Designing a minibinder for an ArpU family phage transcriptional regulator

Target, from Ligilactobacillus (possibly one domain of the protein): MTQSMTTPLKDIQQINYSIEGVAELSLFQDIDQKKTADNVRQFFKSDFPRIRRMALASADLHSPVSSDMPKSDVVGNTNENGLVKRIWANSCLDSINYALKACDQQSQIIIESEYIKNMARWQIANYLHIEHSQYHRAQRVAYNQFADTFEVQSYGEDLHVYENGSLPGNLGVSDEPNLN

Starting binder: SAEMEINIGFSRERKYSLIGLLLQASLKELEELEKIYLRFARKKGNPELEEAFKEIFEEAKEAVKAQ

Co-folded model of the target and the binder:
């Protein structure tokens, strides 16, 4: 951080700027990056495969889709409710894709390679020319970038964990595709 | 520019992407989807998002009628 002030006052102004700046510009410094990365990892391990199954589901559903839907026949028909659920799931995938595109290229590649291409970490590290001992650091950066971009692209789904007991936002997949 | 293009990740590009998905649905399915999206926006406590979804669904319904 560059300051245009004189040296003696710089220490005092640096402290005040740091405190106020951290409060005003520091949403990212109030973020628990490790726990945020854990949330993103859990999202991709649990919610993402469910969303993909819903988005790609065909007429050969191996479990009745009606188990995820309320008694859905107020007005609809069963096939229309299935398409509705698929369209909602596809819009969720669209949000995920736009969030990934907004990450830097390395972060996008890390997440896509792990959860779409199912590559092992050593394969991804080799592909990106990252030392294997440094991969976990790059992975945490990628997950935190995704949390930032996903909040924007998902219309407010917040995967961050904030320090001092802030409640993490989550996708709430079981709540969001609510087909009453 | 559109009044809805910058709020909570809601860009013109994202609006058109959502409309593209919605064009696959019948008018009856659009009514059901609209209920889902409006409930989502209300759960977020975001009336601006709720209004944006109402406008998107109105546009999608008109486009589906024109097919």
């Amino acid at each position: 951080m560059t300051q245009s002030m004189t040296t003696p006052l710089k220490d005092i102004q640096q402290i005040n700027y740091s405190i106020e700046g951290v409060a005003e510009l520091s949403l990212f410094q109030d973020i628990d990056q490790k726990k945020t990365a854990d949330n993103v990892r859990q999202f991709f391990k649990s919610d993402f495969p469910r969303i993909r199954r819903m988005a790609l589901a065909s007429a050969d559903l191996h479990s009745p889709v009606s188990s995820d839907m309320p008694k859905s026949d107020v007005v609809g028909n069963t096939n229309e409710n299935g398409l509705v659920k698929r369209i909602w799931a596809n819009s969720c995938l669209d949000s995920i894709n736009y969030a990934l595109k907004a990450c830097d290229q390395q972060s996008q590649i890390i997440i896509e390679s792990e959860y779409i291409k199912n590559m092992a970490r050593w394969q991804i590290a080799n592909y990106l020319h990252i030392e294997h001992s440094q991969y976990h650091r790059a992975q945490r950066v990628a997950y935190n970038q995704f949390a930032d971009t996903f909040e924007v692209q998902s219309y407010g789904e917040d995967l961050h964990v904030y320090e001092n007991g802030s409640l993490p936002g989550n996708l709430g997949v079981s709540d969001e595709p609510n087909l009453n | 520019s559109a009044e809805m293009e910058i709020n909570i990740g809601f860009s013109r590009e994202r609006k058109y992407s959502l409309i593209g998905l919605l064009l696959q649905a019948s008018l009856k399915e659009l009514e059901e989807l609209e209920k889902i999206y409006l409930r989502f926006a209300r759960k977020k406590g975001n009336p601006e998002l709720e209004e944006a979804f109402k406008e998107i669904f109105e546009e999608a319904k008109e486009a589906v009628k024109a097919q």

The site comprises helical target residues from N79 to Y98 and from E151 to Q153, plus the loop from S154 to E157. It offers nonpolar surface (L83, V84, I87), aromatic rings (W88, Y98, Y155) and acidic groups (E80, D94, E157). The 67-residue binder meets it mainly with helices 2 and 3. All structures and effects on binding here are computed, so they are presumably reasonable guesses rather than measurements.

1. Problem: Binder F10, in a loop, rests against target Y155. R14, in helix 2, forms a salt bridge with target D94, hydrogen-bonds to S95, Q153 and Y155, and lies against Y98. How does F10→Y/R14→G compare with the start? Solution: Predicted binding is weaker, and the mutant cannot be placed reliably. Glycine removes a well-connected side chain and favors helices poorly, a likely cause, although the two edits are not separated.

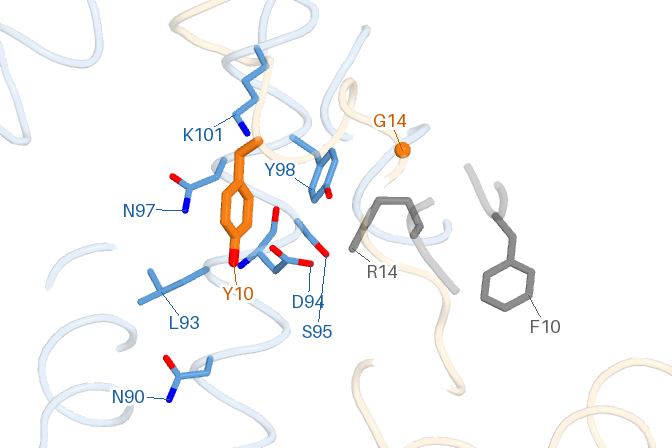
F10→Y/R14→G overlaid on the earlier pose near target D94, S95 and Y98, with old side chains gray, new ones orange and target residues blue. These views use one predicted model apiece and draw its polar contacts as dashes; some don't hold up in repeat predictions, and the text doesn't count them.

2. Problem: Binder K44, in helix 3, touches target G156 and pairs with E157, while R14 holds its polar network around D94. What follows from R14→K/K44→R? Solution: The mutant scores below the start, with an uncertain pose. Both charges are preserved, so shape probably matters: lysine cannot reproduce arginine's fan of hydrogen bonds, and arginine is bulkier than lysine. Either edit could be responsible.

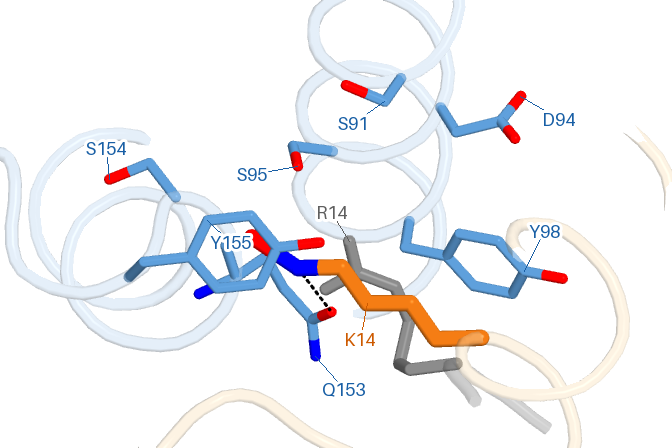
R14→K beside target D94, S95, Q153 and Y155.

3. Problem: What does K44→L do to the binder lysine that meets target G156 and E157? Solution: Predicted binding is much weaker, and no dependable pose emerges. Leucine has neither charge nor hydrogen-bond donors, which probably suits this acidic loop badly.

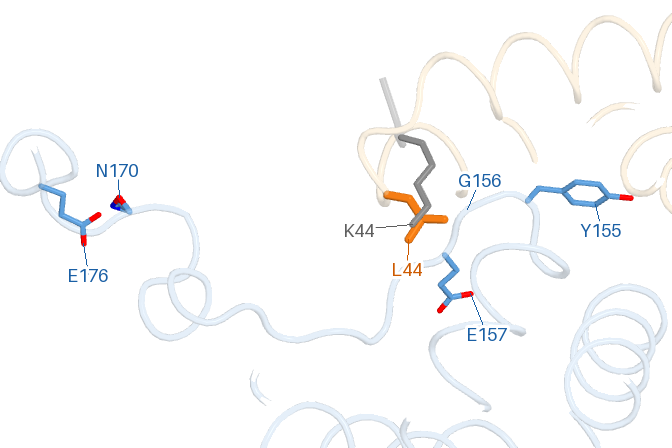
K44→L near target Y155, G156 and E157.

4. Problem: Binder E32, in helix 3, grazes target N81 and V84, and K44 pairs with E157. How does E32→F/K44→R fare? Solution: It scores below the start, and its placement is doubtful. Both mutants containing R44 have lost ground, which casts suspicion on arginine, but each carries a second edit.

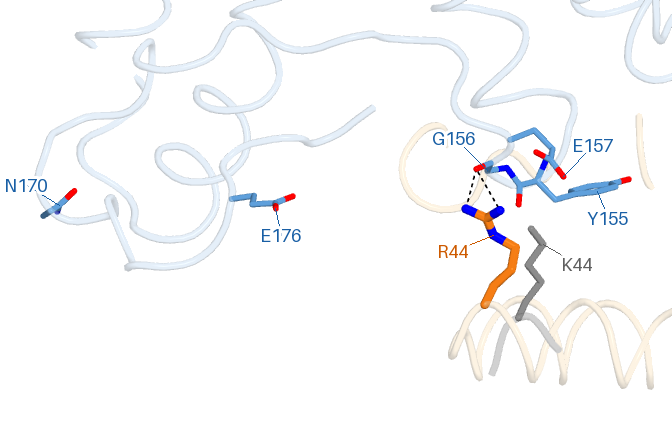
K44→R near target G156 and E157.

5. Problem: Binder A25, in the loop before helix 3, lightly touches target I87. R39, in helix 3, just reaches target N180. What is the effect of A25→E/R39→K? Solution: Predicted binding is far weaker, with no trustworthy pose. A larger, charged residue may fit poorly beside I87, though a contribution from K39 cannot be excluded.

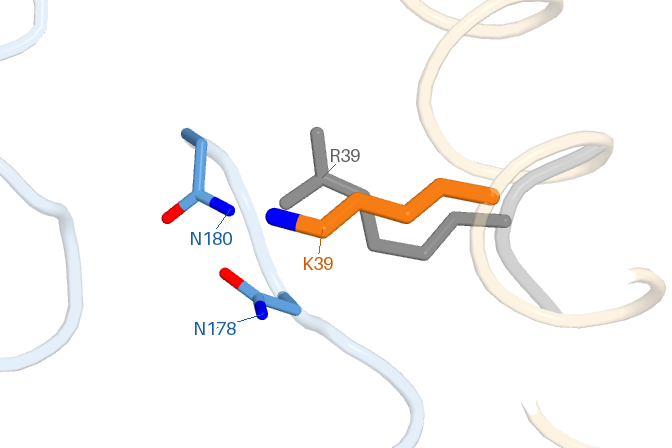
R39→K overlaid on the earlier pose near target N178 and N180.

6. Problem: Binder K44 still lies against target G156 and E157. How does the polar edit K44→N perform? Solution: It scores far below the start and gives no reliable pose. Asparagine is short and neutral. Together with the leucine result, this suggests that the position needs reach and positive charge.

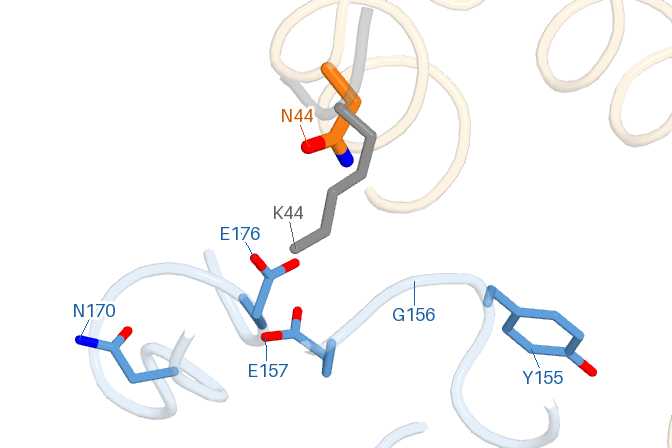
K44→N overlaid on the earlier pose near target G156 and E157.

7. Problem: Binder A25 makes only a glancing contact with target I87. What does A25→L do? Solution: Predicted binding is weaker, and the pose is uncertain. Leucine matches the nonpolar neighborhood chemically, so size or loop geometry is the likelier obstacle. That would also fit the mutant containing E25.

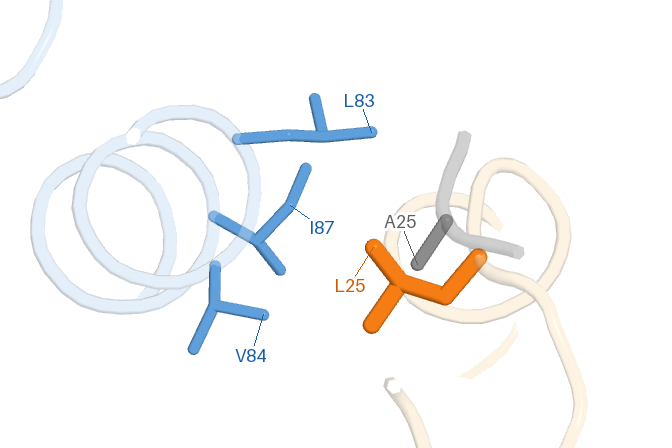
A25→L near target L83, V84 and I87.

8. Problem: Binder E32 sits at the fringe of target N81 and V84. Does E32→M change anything? Solution: Predicted binding is about the same. Methionine settles against V84, but this peripheral contact apparently adds little. The start remains the best design so far.

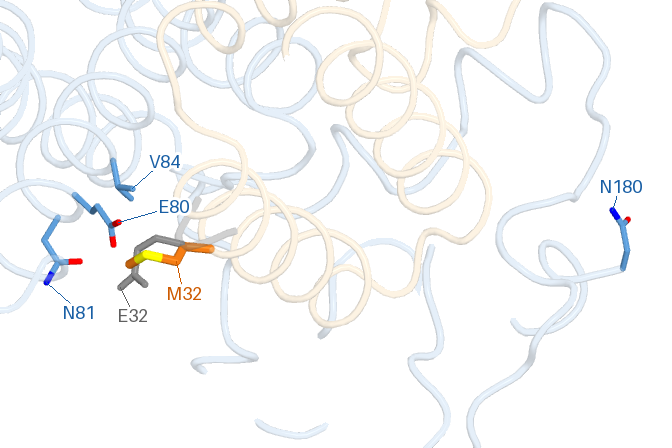
E32→M beside target N81 and V84.

9. Problem: Binder S17, in helix 2, hydrogen-bonds to target D94. What happens with S17→K? Solution: Predicted binding is stronger, and the edit is carried forward. K17 forms a salt bridge with D94 and a hydrogen bond to target Y98, while binder Y37 gains packing against target S91 and binder L21 loses it. Lysine's length and charge probably serve the acidic patch better than serine's hydroxyl.

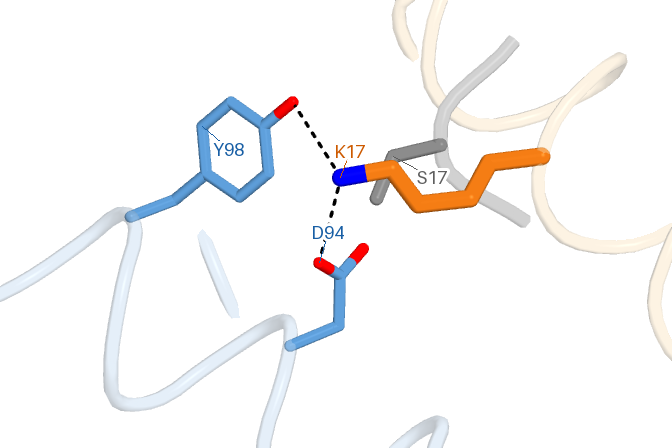
S17→K beside target D94 and Y98.

10. Problem: Binder Y37, in helix 3, lies against target W88 and S91 and hydrogen-bonds to S91. How does Y37→E fare? Solution: It scores far below the best design so far, without a credible pose. Glutamate gives up the ring and would put a charge against tryptophan, likely an expensive exchange.

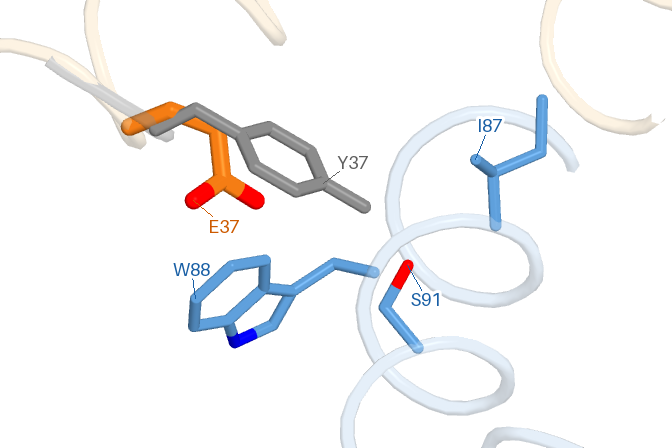
Y37→E overlaid on the earlier pose near target I87, W88 and S91.

11. Problem: Binder N7, in helix 1, has no consistent target contact. F40, in helix 3, presses on target W88, Y155 and E157. What does N7→R/F40→A do? Solution: Predicted binding is stronger, and both edits are kept. The pose shifts: R7 brushes target V152 and Q153, A40 touches only Y155, and binder Y37 now reaches Y155 too. Binder K44 trades its E157 salt bridge for hydrogen bonds to the backbone of target E151 and V152. Removing the ring may let the binder seat differently, but neither edit can be credited alone.

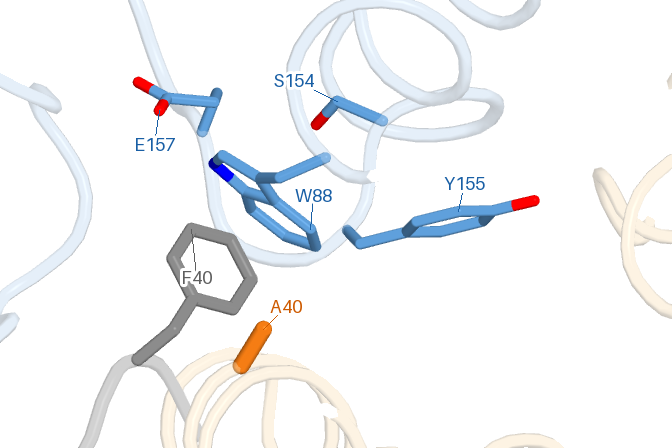
F40→A near target W88, Y155 and E157.

12. Problem: Binder L22, in helix 2, skims target I87, and K43, in helix 3, skims G156. What results from L22→E/K43→E? Solution: Predicted binding is much weaker, with no dependable placement. Such light contacts hardly explain the drop. One acid near nonpolar I87 and another near the acidic loop could each be unfavorable.

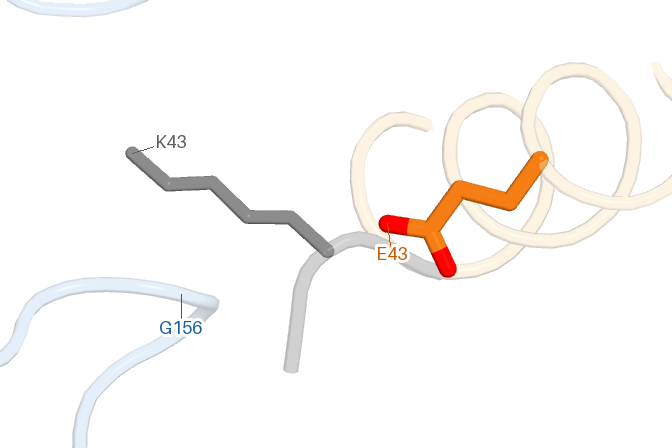
K43→E overlaid on the earlier pose near target G156.

13. Problem: Binder I8, in helix 1, grazes target V152. Y37 now contacts target W88, S91 and Y155, keeping its hydrogen bond to S91. How does I8→M/Y37→L compare? Solution: The mutant scores far below the best design so far, and its pose is unreliable. M8 is not tested alone, but the earlier glutamate result points toward position 37. Nonpolar bulk probably cannot replace tyrosine's ring and hydroxyl.

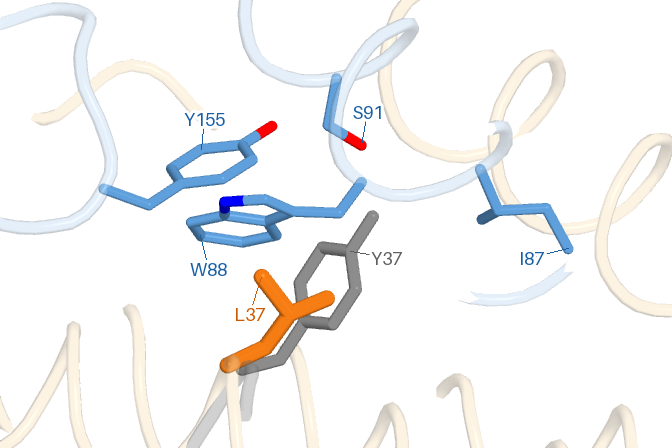
Y37→L overlaid on the earlier pose near target W88, S91 and Y155.

14. Problem: Binder L21, in helix 2, now rests on target I87. What is the effect of L21→E? Solution: Predicted binding is stronger, making this the best design so far. E21 still lies against I87, and binder K17 gains packing on target D94. Binder R14 adds a hydrogen bond to the target S91 backbone but loses its D94 salt bridge and one hydrogen bond to Q153. These contacts do not clearly explain the gain.

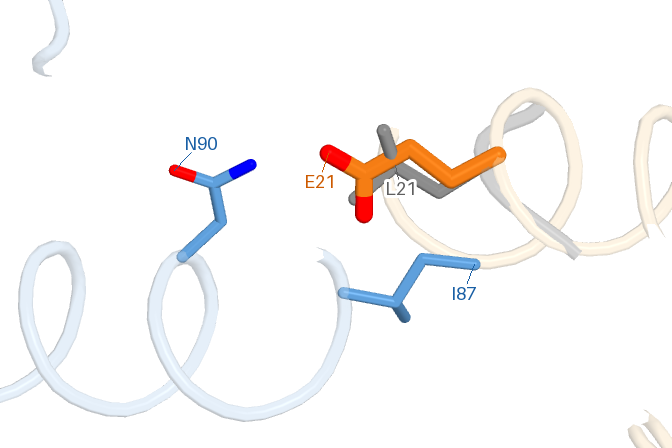
L21→E near target I87 and N90, with the old binder overlaid on the new pose.

15. Problem: Binder I8 lightly touches target V152, and F10 sits against Y155. What does I8→S/F10→W do? Solution: It scores below the best design so far. S8 grazes target V152 and S154, W10 still meets Y155, and binder R14 loses its packing on target S95. The larger ring may disturb R14, though losing isoleucine could also matter.

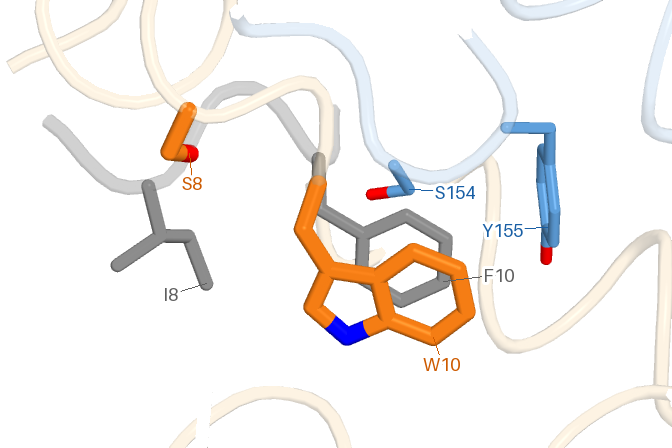
I8→S/F10→W near target S154 and Y155.

The best design overall is mutant 14, carrying N7→R/S17→K/L21→E/F40→A. It scores far above the start, and its interface is predicted with confidence.

Final binder: SAEMEIRIGFSRERKYKLIGELLQASLKELEELEKIYLRAARKKGNPELEEAFKEIFEEAKEAVKAQ

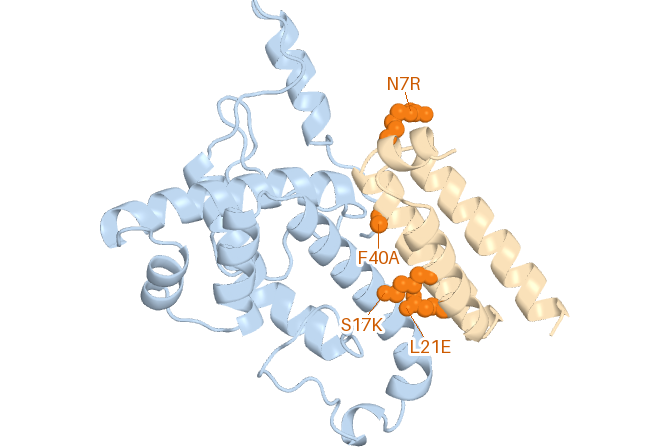
The final complex, with the target pale blue, the binder pale orange and side chains that differ from the start as orange spheres.

The predictions favor long, positive binder side chains around target D94: arginine at 14, hydrogen-bonding to S95, Y155 and nearby backbone, and lysine at 17, making the salt bridge. They also favor lysine at 44, which donates hydrogen bonds to the backbone of target V152 and S154 in the final design.

Tyrosine is preferred at binder position 37, against target W88, S91 and Y155. Binder F10, A40, L49 and F53 also surround Y155, while L22, L33 and I36 cover target V84, I87 and W88, although most of these are not tested individually. Alanine at 40 is favored together with arginine at 7, and glutamate is preferred to leucine at 21.

The predictions argue against shorter, neutral residues at 44, losing the tyrosine at 37, and enlarging A25. With less certainty, because the edits come in pairs, they discourage replacing R14, enlarging F10 and placing acids at 22 and 43.